# Nanobody binder against the p2-like prophage tail protein X

The target is the p2-like prophage tail protein X from Novispirillaceae: MRTYAVDQDGIRLDRVVLDAYGTLAGAYEAVIEANPGLAGRIQALMAGDVVNLPSLPNPVQGAALPQRLFD

The starting template is a nanobody (VHH), with residues numbered sequentially along the chain: QVQLAETGGGLVQPGGARTLSCAASESIDSFFLMGWYRQAPGKPRELVAEISRSNLIFYGDSLKGRFTISRDNAANTVNLQMNNLAPEDTALYYCNAKLRTASGTVDYWGQGTQVTVSS

A model of the two together, with the target as the first chain:
Amino acid sequence: MRTYAVDQDGIRLDRVVLDAYGTLAGAYEAVIEANPGLAGRIQALMAGDVVNLPSLPNPVQGAALPQRLFD
Amino acid sequence: QVQLAETGGGLVQPGGARTLSCAASESIDSFFLMGWYRQAPGKPRELVAEISRSNLIFYGDSLKGRFTISRDNAANTVNLQMNNLAPEDTALYYCNAKLRTASGTVDYWGQGTQVTVSS
């Protein structure tokens, strides 16, 4: 699981998700669910917040499997 | 055809430091995310650190705060500064770049560069 340590006030959660996954679709909801303590601040995170970034089963998978095997 | 070339590996003494560099054949701004993974013998590949086009930094679970990732747009590289190296950091270090397409995320990988920390 990846994490993002917020380093300044006012960072939006949707920007963090877009940068981490390349898309909001399916990812934004998963990240909200993984971070229940941030629900009231998703529009403006605070310095010192840690955002947990779960691995998603399918939504950001690329095409054919060129990736080296490290399952 | 995207190519990633890692440099900076080699043998290092415990407590030492190394900077790994990943040069890309395209502008590093073409990828939404670039980063470093590592794989030790007999272990799965694990995320070390990633940095987005907007300079947001994402760390893997095993990072101990000794590693710093940065982008150098002038050199077109993504760099991993490793400090206070220990034998447990011995691994093949891979550069990764992620491109978002209509059908999903495409990962590009370098060949890897070996870092060996002797005891």

Everything below is computed, not measured: a model generates each interface, and the binding effect is estimated from it.

## CDR2 on the strand and helix

Round 1 makes two replacements in CDR2, S52K and Y59W. S52 hydrogen-bonds to the target's D19 and sits against it, while Y59 pairs backbone to backbone with the target's T3. As for S52K with Y59W, the binder is predicted to end up binding far worse, so the template stays as it was. The model finds no placement it trusts for either new side chain. Both are much bulkier than what they replace or already large and made larger, so crowding is a likely cause, though the round can't say which one matters more.

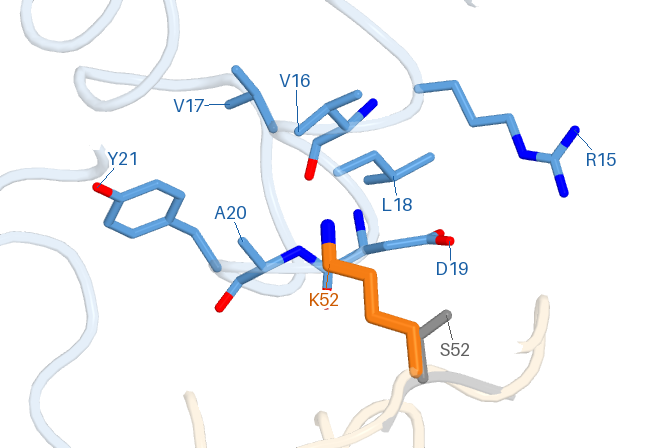
S52K, with the old side chain in gray, the new one in orange and target residues including D19 and R15 in blue; the variant is laid onto the earlier design's pose. Only one of the repeated predictions is pictured each time, with dashes for its possible hydrogen bonds; a bond that most other predictions lack is treated as absent in the text.

Round 2 tries F58L, also in CDR2. F58 lies against the target's Y4, D19, A20 and L53, bridging strand and helix. It seems that the F58L variant would bind the target less strongly than the template, which is kept. L58 has no reliably modelled position. Leucine is smaller and has no aromatic ring, so it probably fills this mostly greasy site less well.

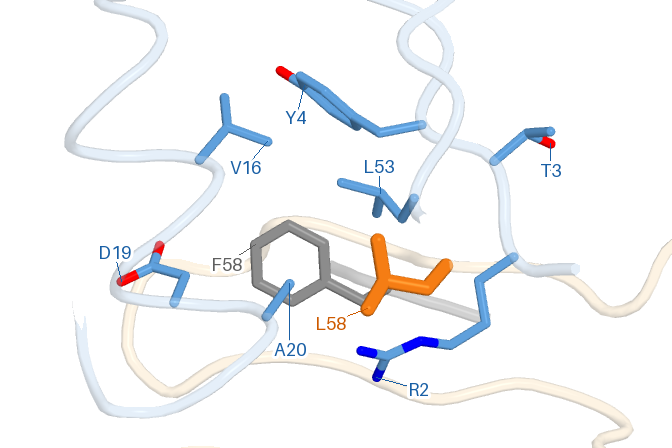
F58L, shown with target residues including Y4, D19, A20 and L53.

## CDR3 and the loop at G22

Round 3 combines E50Y in CDR2 with R100I in CDR3. E50 forms a salt bridge with the target's R2, and R100 rests on the target's G22 and T23. Relative to the template, E50Y with R100I is predicted to make the interaction much weaker, and neither is carried forward. Neither new residue is placed with confidence. Tyrosine has no negative charge to offer R2, which may account for part of the loss, but the two effects are not separated.

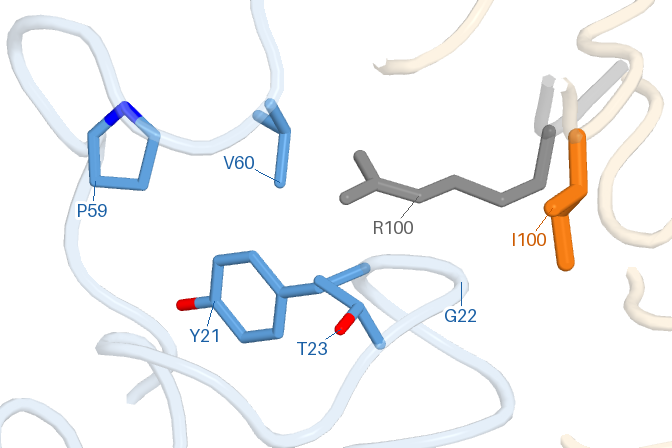
R100I, laid onto the earlier design's pose, near the target's Y21, G22 and T23.

Round 4 returns to position 100 with R100S alone; as before, R100 lies on the target's G22 and T23. The R100S variant is predicted to engage the target about as strongly as the template does, and the template is unchanged. S100 now hydrogen-bonds to the backbone of G22, and the pose shifts. The small polar side chain perhaps trades arginine's broader contact for this one bond.

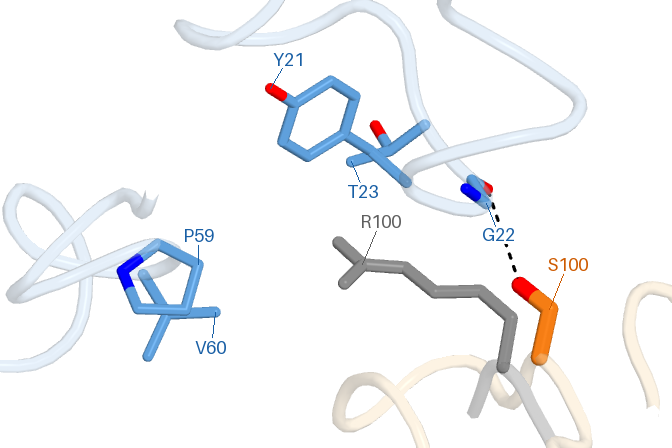
R100S beside the target's G22 and T23.

Round 5 tests G104S, further along CDR3, where G104 only grazes the target's V60. The binder is altered by G104S, but its predicted grip on the target is kept as it was, and the template stands. S104 grazes V60 in the same way. So small a side chain at the margin of the interface likely has little to act on.

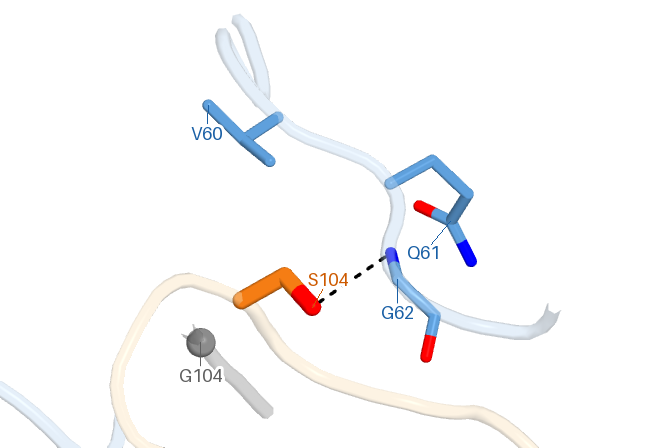
G104S near the target's V60, Q61 and G62.

## The three loops around the helix

Round 6 is S54V in CDR2. S54 makes only slight contact with the target's R15 and D19, both on the helix. Our calculations indicate that S54V disfavors complex formation with the target, so serine remains in the template. V54 has no dependable position in the model. A nonpolar side chain has little to offer two charged neighbors, which may be the reason.

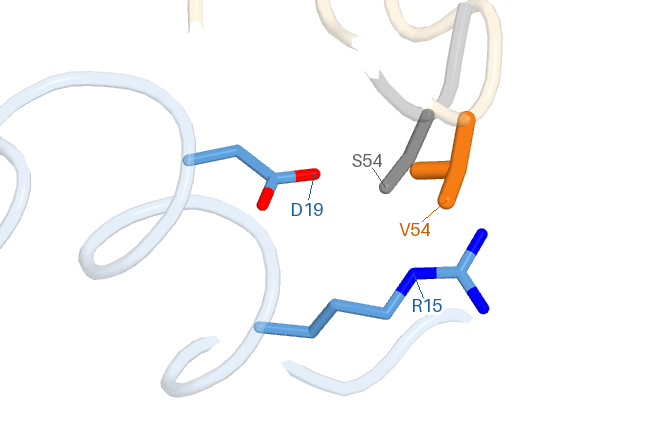
S54V beside the target's R15 and D19.

Round 7 pairs F32R in CDR1 with F58W in CDR2. F32 covers the target's Y21 and G22; F58 covers Y4, D19, A20 and L53. As for F32R with F58W, the binder is predicted to end up binding worse, and the template is retained. Neither new side chain settles into a trusted position. Arginine gives up an aromatic surface and tryptophan adds bulk; either could be to blame, and the round doesn't tell them apart.

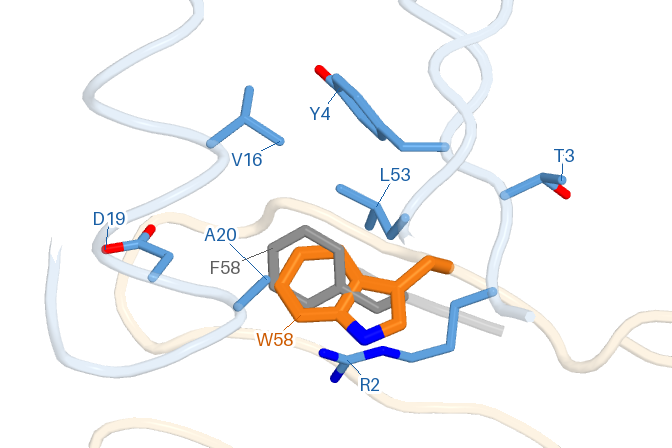
F58W among target residues including Y4, D19, A20 and L53.

Round 8 is R100T in CDR3, again starting from an arginine that lies on the target's G22 and T23. It seems that the R100T variant would bind the target about as strongly as the template, which is left alone. T100 hydrogen-bonds to the backbone of G22, as S100 does. A small hydroxyl side chain apparently makes up for what the arginine gives here.

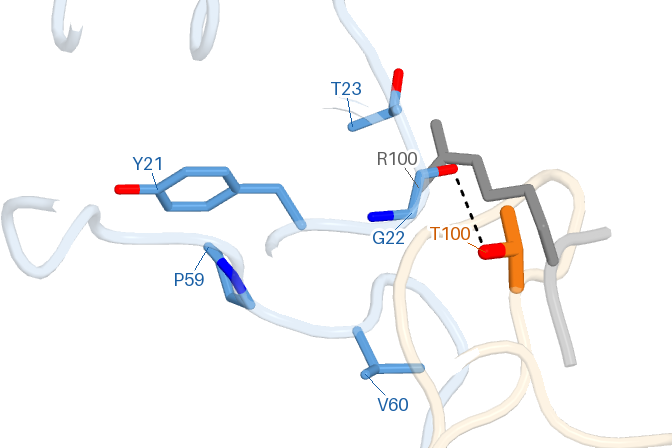
R100T near the target's G22 and T23.

Round 9 makes two CDR2 replacements together, S54D and L56F. S54 has slight contact with the target's R15 and D19, and L56 lies against Y4, V16 and D19. Relative to the template, S54D with L56F is predicted to make the interaction with the target stronger, and the pair becomes the new template. D54 forms a salt bridge with R15, although it also sits near the like-charged D19. F56 reaches I11 and R15 as well as the old contacts. The pose shifts, and F32 gains D19, L33 gains A20 and F58 gains R2. Added charge pairing and a larger aromatic surface both plausibly help, but their shares are unknown.

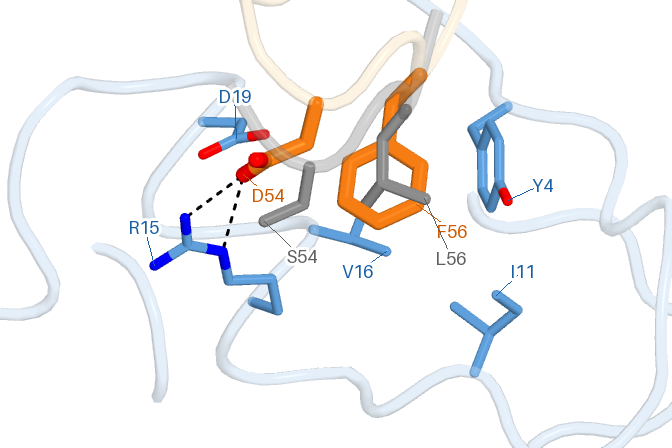
L56F and S54D with the target's Y4, I11, R15, V16 and D19.

Round 10 is L99M in CDR3, at a residue with no lasting contact with the target. The L99M variant is predicted to engage the target as strongly as the template does, so the template doesn't change. M99 makes no lasting contact either, and L33 loses its contact with A20. Swapping one nonpolar side chain for another away from the target would be expected to matter little.

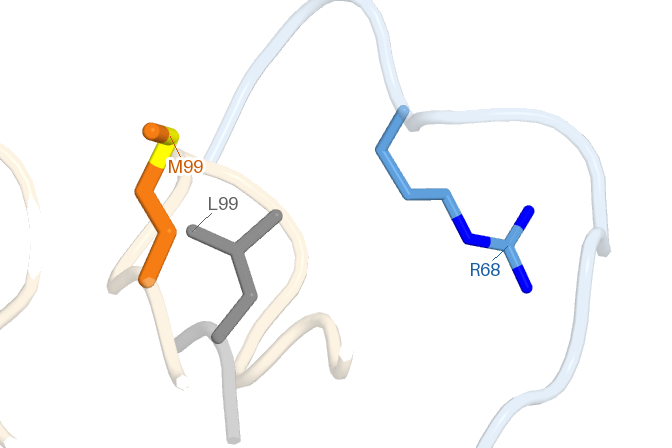
L99M, with the target's R68 drawn.

Round 11 combines F58Y in CDR2 with T105I in CDR3. In the current template F58 touches the target's R2, Y4, V16, D19, A20 and L53, while T105 only brushes Y21, N58, V60 and Q61. The binder is altered by F58Y and T105I, yet its predicted grip on the target is kept as it was, and neither is adopted. Y58 keeps all of F58's contacts and adds hydrogen bonds to the backbone of V16 and A20; I105 now rests on G22, and the pose shifts. Tyrosine preserves the aromatic ring, which probably explains why it is tolerated.

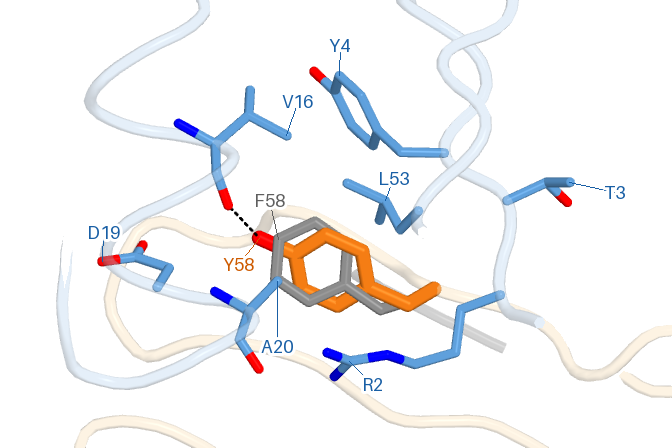
F58Y with target residues including R2, Y4, V16, A20 and L53.

Round 12 is F32W in CDR1, where F32 lies on the target's D19, Y21 and G22. Our calculations indicate that F32W is neutral toward complex formation with the target, and phenylalanine stays in the template. W32 keeps those contacts and adds a hydrogen bond to the backbone of D19, while the pose shifts and L33 loses A20. One aromatic side chain seems able to stand in for another here.

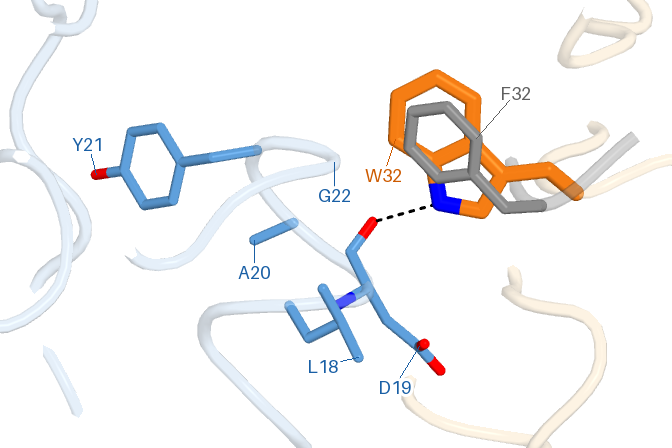
F32W near the target's D19, Y21 and G22.

## CDR2 together with the edge of CDR3

Round 13 joins S52K in CDR2 to A102N in CDR3. S52 hydrogen-bonds to the target's D19 and sits against it; A102 has no lasting contact with the target. As for S52K with A102N, the binder is predicted to end up binding far worse, and the template is kept. Neither new side chain has a trusted position. Lysine's charge should suit D19, so its length is the likelier problem, though A102N may contribute.

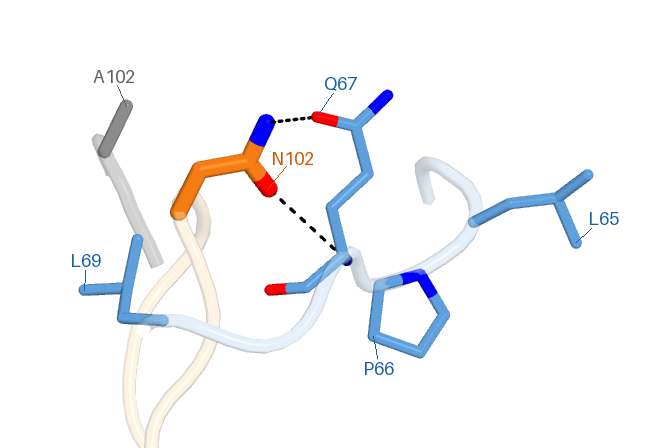
A102N, with the target's L65, P66, Q67 and L69 drawn.

Round 14 pairs D54T in CDR2 with V106E in CDR3. D54 forms the salt bridge with the target's R15 and lies against D19, while V106 merely skims V60. It seems that the D54T and V106E variant would bind the target less strongly than the template, which remains in place. T54 hydrogen-bonds to D19 but no longer pairs with R15, E106 has no lasting contact, and F32 and L33 lose D19 and A20. An uncharged threonine can't replace the salt bridge, a plausible part of the loss.

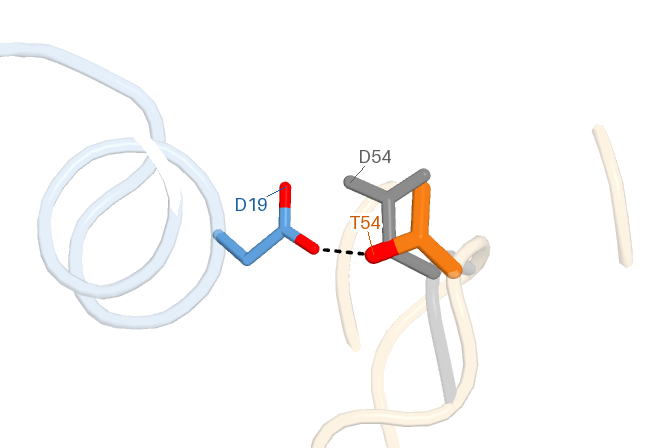
D54T beside the target's D19, with the old binder laid onto the new pose.

Round 15 changes both CDR2 aromatics, F56Y and F58W. F56 touches the target's Y4, I11, R15, V16 and D19; F58 touches R2, Y4, V16, D19, A20 and L53. Relative to the template, F56Y with F58W is predicted to make the interaction much weaker, and both phenylalanines are kept. The model places neither new side chain reliably. Tryptophan's extra size may be too much for the site at 58, but F56Y is not cleared.

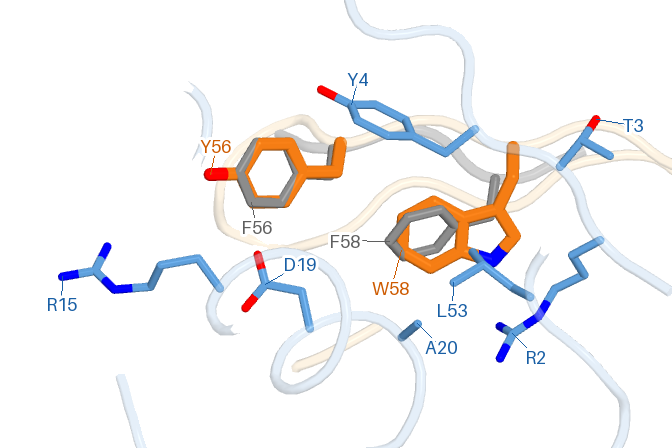
F58W and F56Y with target residues including Y4, R15, D19 and L53.

Round 16 is G104W in CDR3, at a glycine with no lasting contact in this template. The G104W variant is predicted to engage the target about as strongly as the template does, and the template carries on unchanged. W104 only brushes the target's L65, and L33 loses A20. Even a large aromatic side chain seems to find little surface to use here.

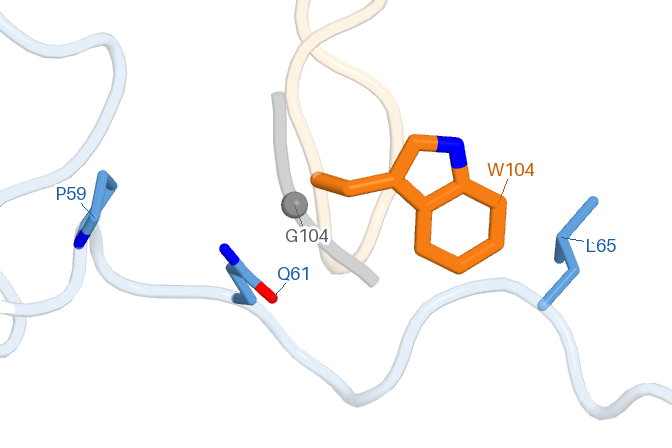
G104W near the target's P59, Q61 and L65.

## G22 and the surroundings of F58

Round 17 is R100L in CDR3. In this template R100 hydrogen-bonds to the backbone of the target's G22 and lies against it. The binder is altered by R100L, and its predicted grip on the target is thereby tightened, so L100 joins the template. L100 has only light contact with G22, and the pose shifts. The listed contacts don't explain the gain.

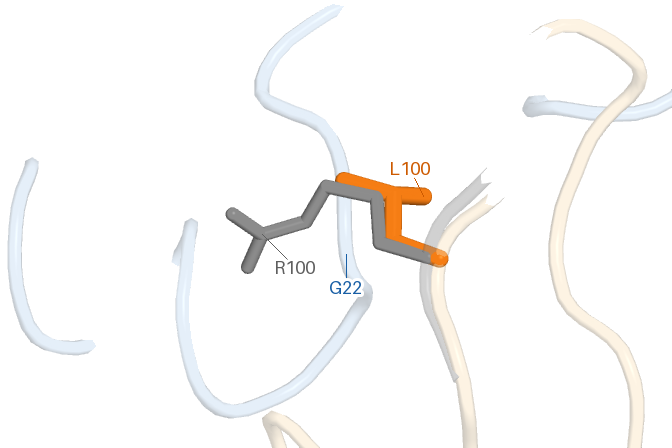
R100L beside the target's G22, with the old binder laid onto the new pose.

Round 18 repeats F58L on the current template, where F58 touches the target's R2, Y4, V16, D19, A20 and L53. Our calculations indicate that F58L strongly disfavors complex formation with the target, and phenylalanine stays. L58 again lacks a reliable position. As in round 2, the missing aromatic ring is the probable cause.

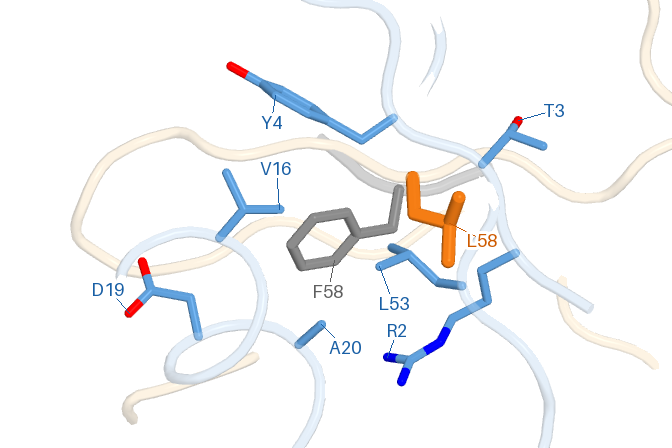
F58L, laid onto the earlier design's pose, with target residues including Y4, V16, D19 and L53.

Round 19 is F58H, at the same residue with the same contacts. As for F58H, the binder is predicted to end up binding far worse, and the template is not changed. H58 has no trusted position. Histidine is aromatic, but it is smaller and more polar than phenylalanine, which probably suits these largely nonpolar surroundings poorly.

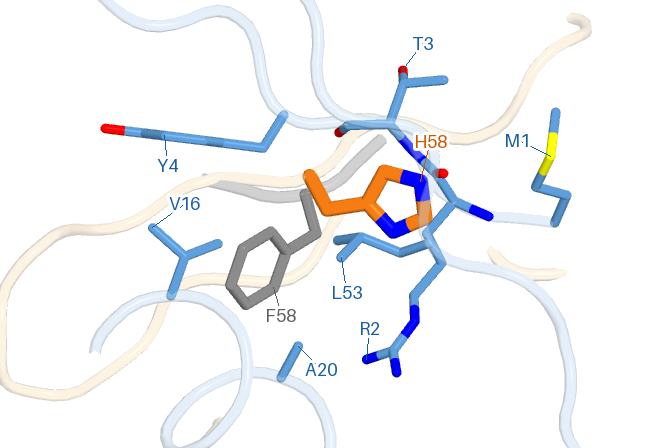
F58H, laid onto the earlier design's pose, with target residues including R2, Y4, V16, A20 and L53.

The best design overall is the template from round 17, which carries S54D, L56F and R100L and is predicted to bind far better than the start: QVQLAETGGGLVQPGGARTLSCAASESIDSFFLMGWYRQAPGKPRELVAEISRDNFIFYGDSLKGRFTISRDNAANTVNLQMNNLAPEDTALYYCNAKLLTASGTVDYWGQGTQVTVSS

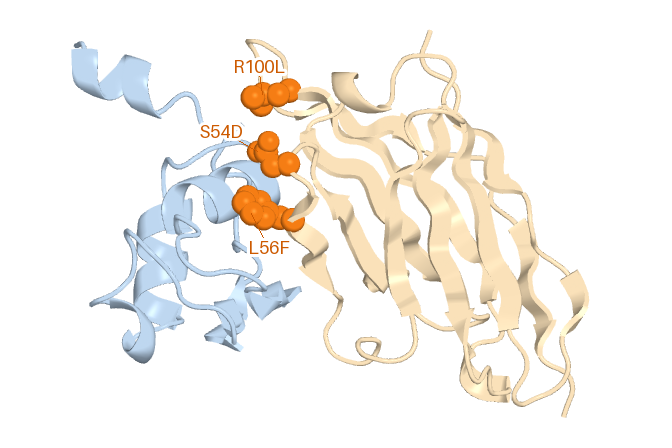
The whole final complex, with the target in pale blue, the binder in pale orange and the side chains that differ from the start as orange spheres.

## What this target wants from a binder

The predictions favor a binder that leans on CDR2, laid across the target's R2–Y4 strand and its R15–Y21 helix. Position 58 is the clearest case. It wants a flat aromatic side chain: phenylalanine serves well and tyrosine appears tolerated, while leucine and histidine lose binding on their own. Tryptophan fails too, but only ever alongside another replacement.

Position 56 favors a large nonpolar side chain, with phenylalanine arriving in an improved pair. Position 54 seems to favor aspartate over valine or threonine, though the aspartate came with L56F and the threonine with V106E. Its benefit is also not simply the R15 salt bridge, which is absent from the final model, where D54 remains close to the like-charged D19.

Position 52 is best left as a small serine bonded to D19, since both designs with lysine there do far worse. E50 is worth keeping for its salt bridge with R2, and Y59 for its backbone pairing with T3, though each was changed only in combination.

In CDR1, position 32 accepts phenylalanine or tryptophan; arginine is doubtful, having been tried only with F58W. In CDR3, position 100 tolerates serine and threonine and favors leucine in the improved CDR2 setting, for reasons the contacts don't show. Isoleucine there was tried only with E50Y, so it remains unresolved. Positions 99 and 104 have little influence, so effort is better spent on CDR2.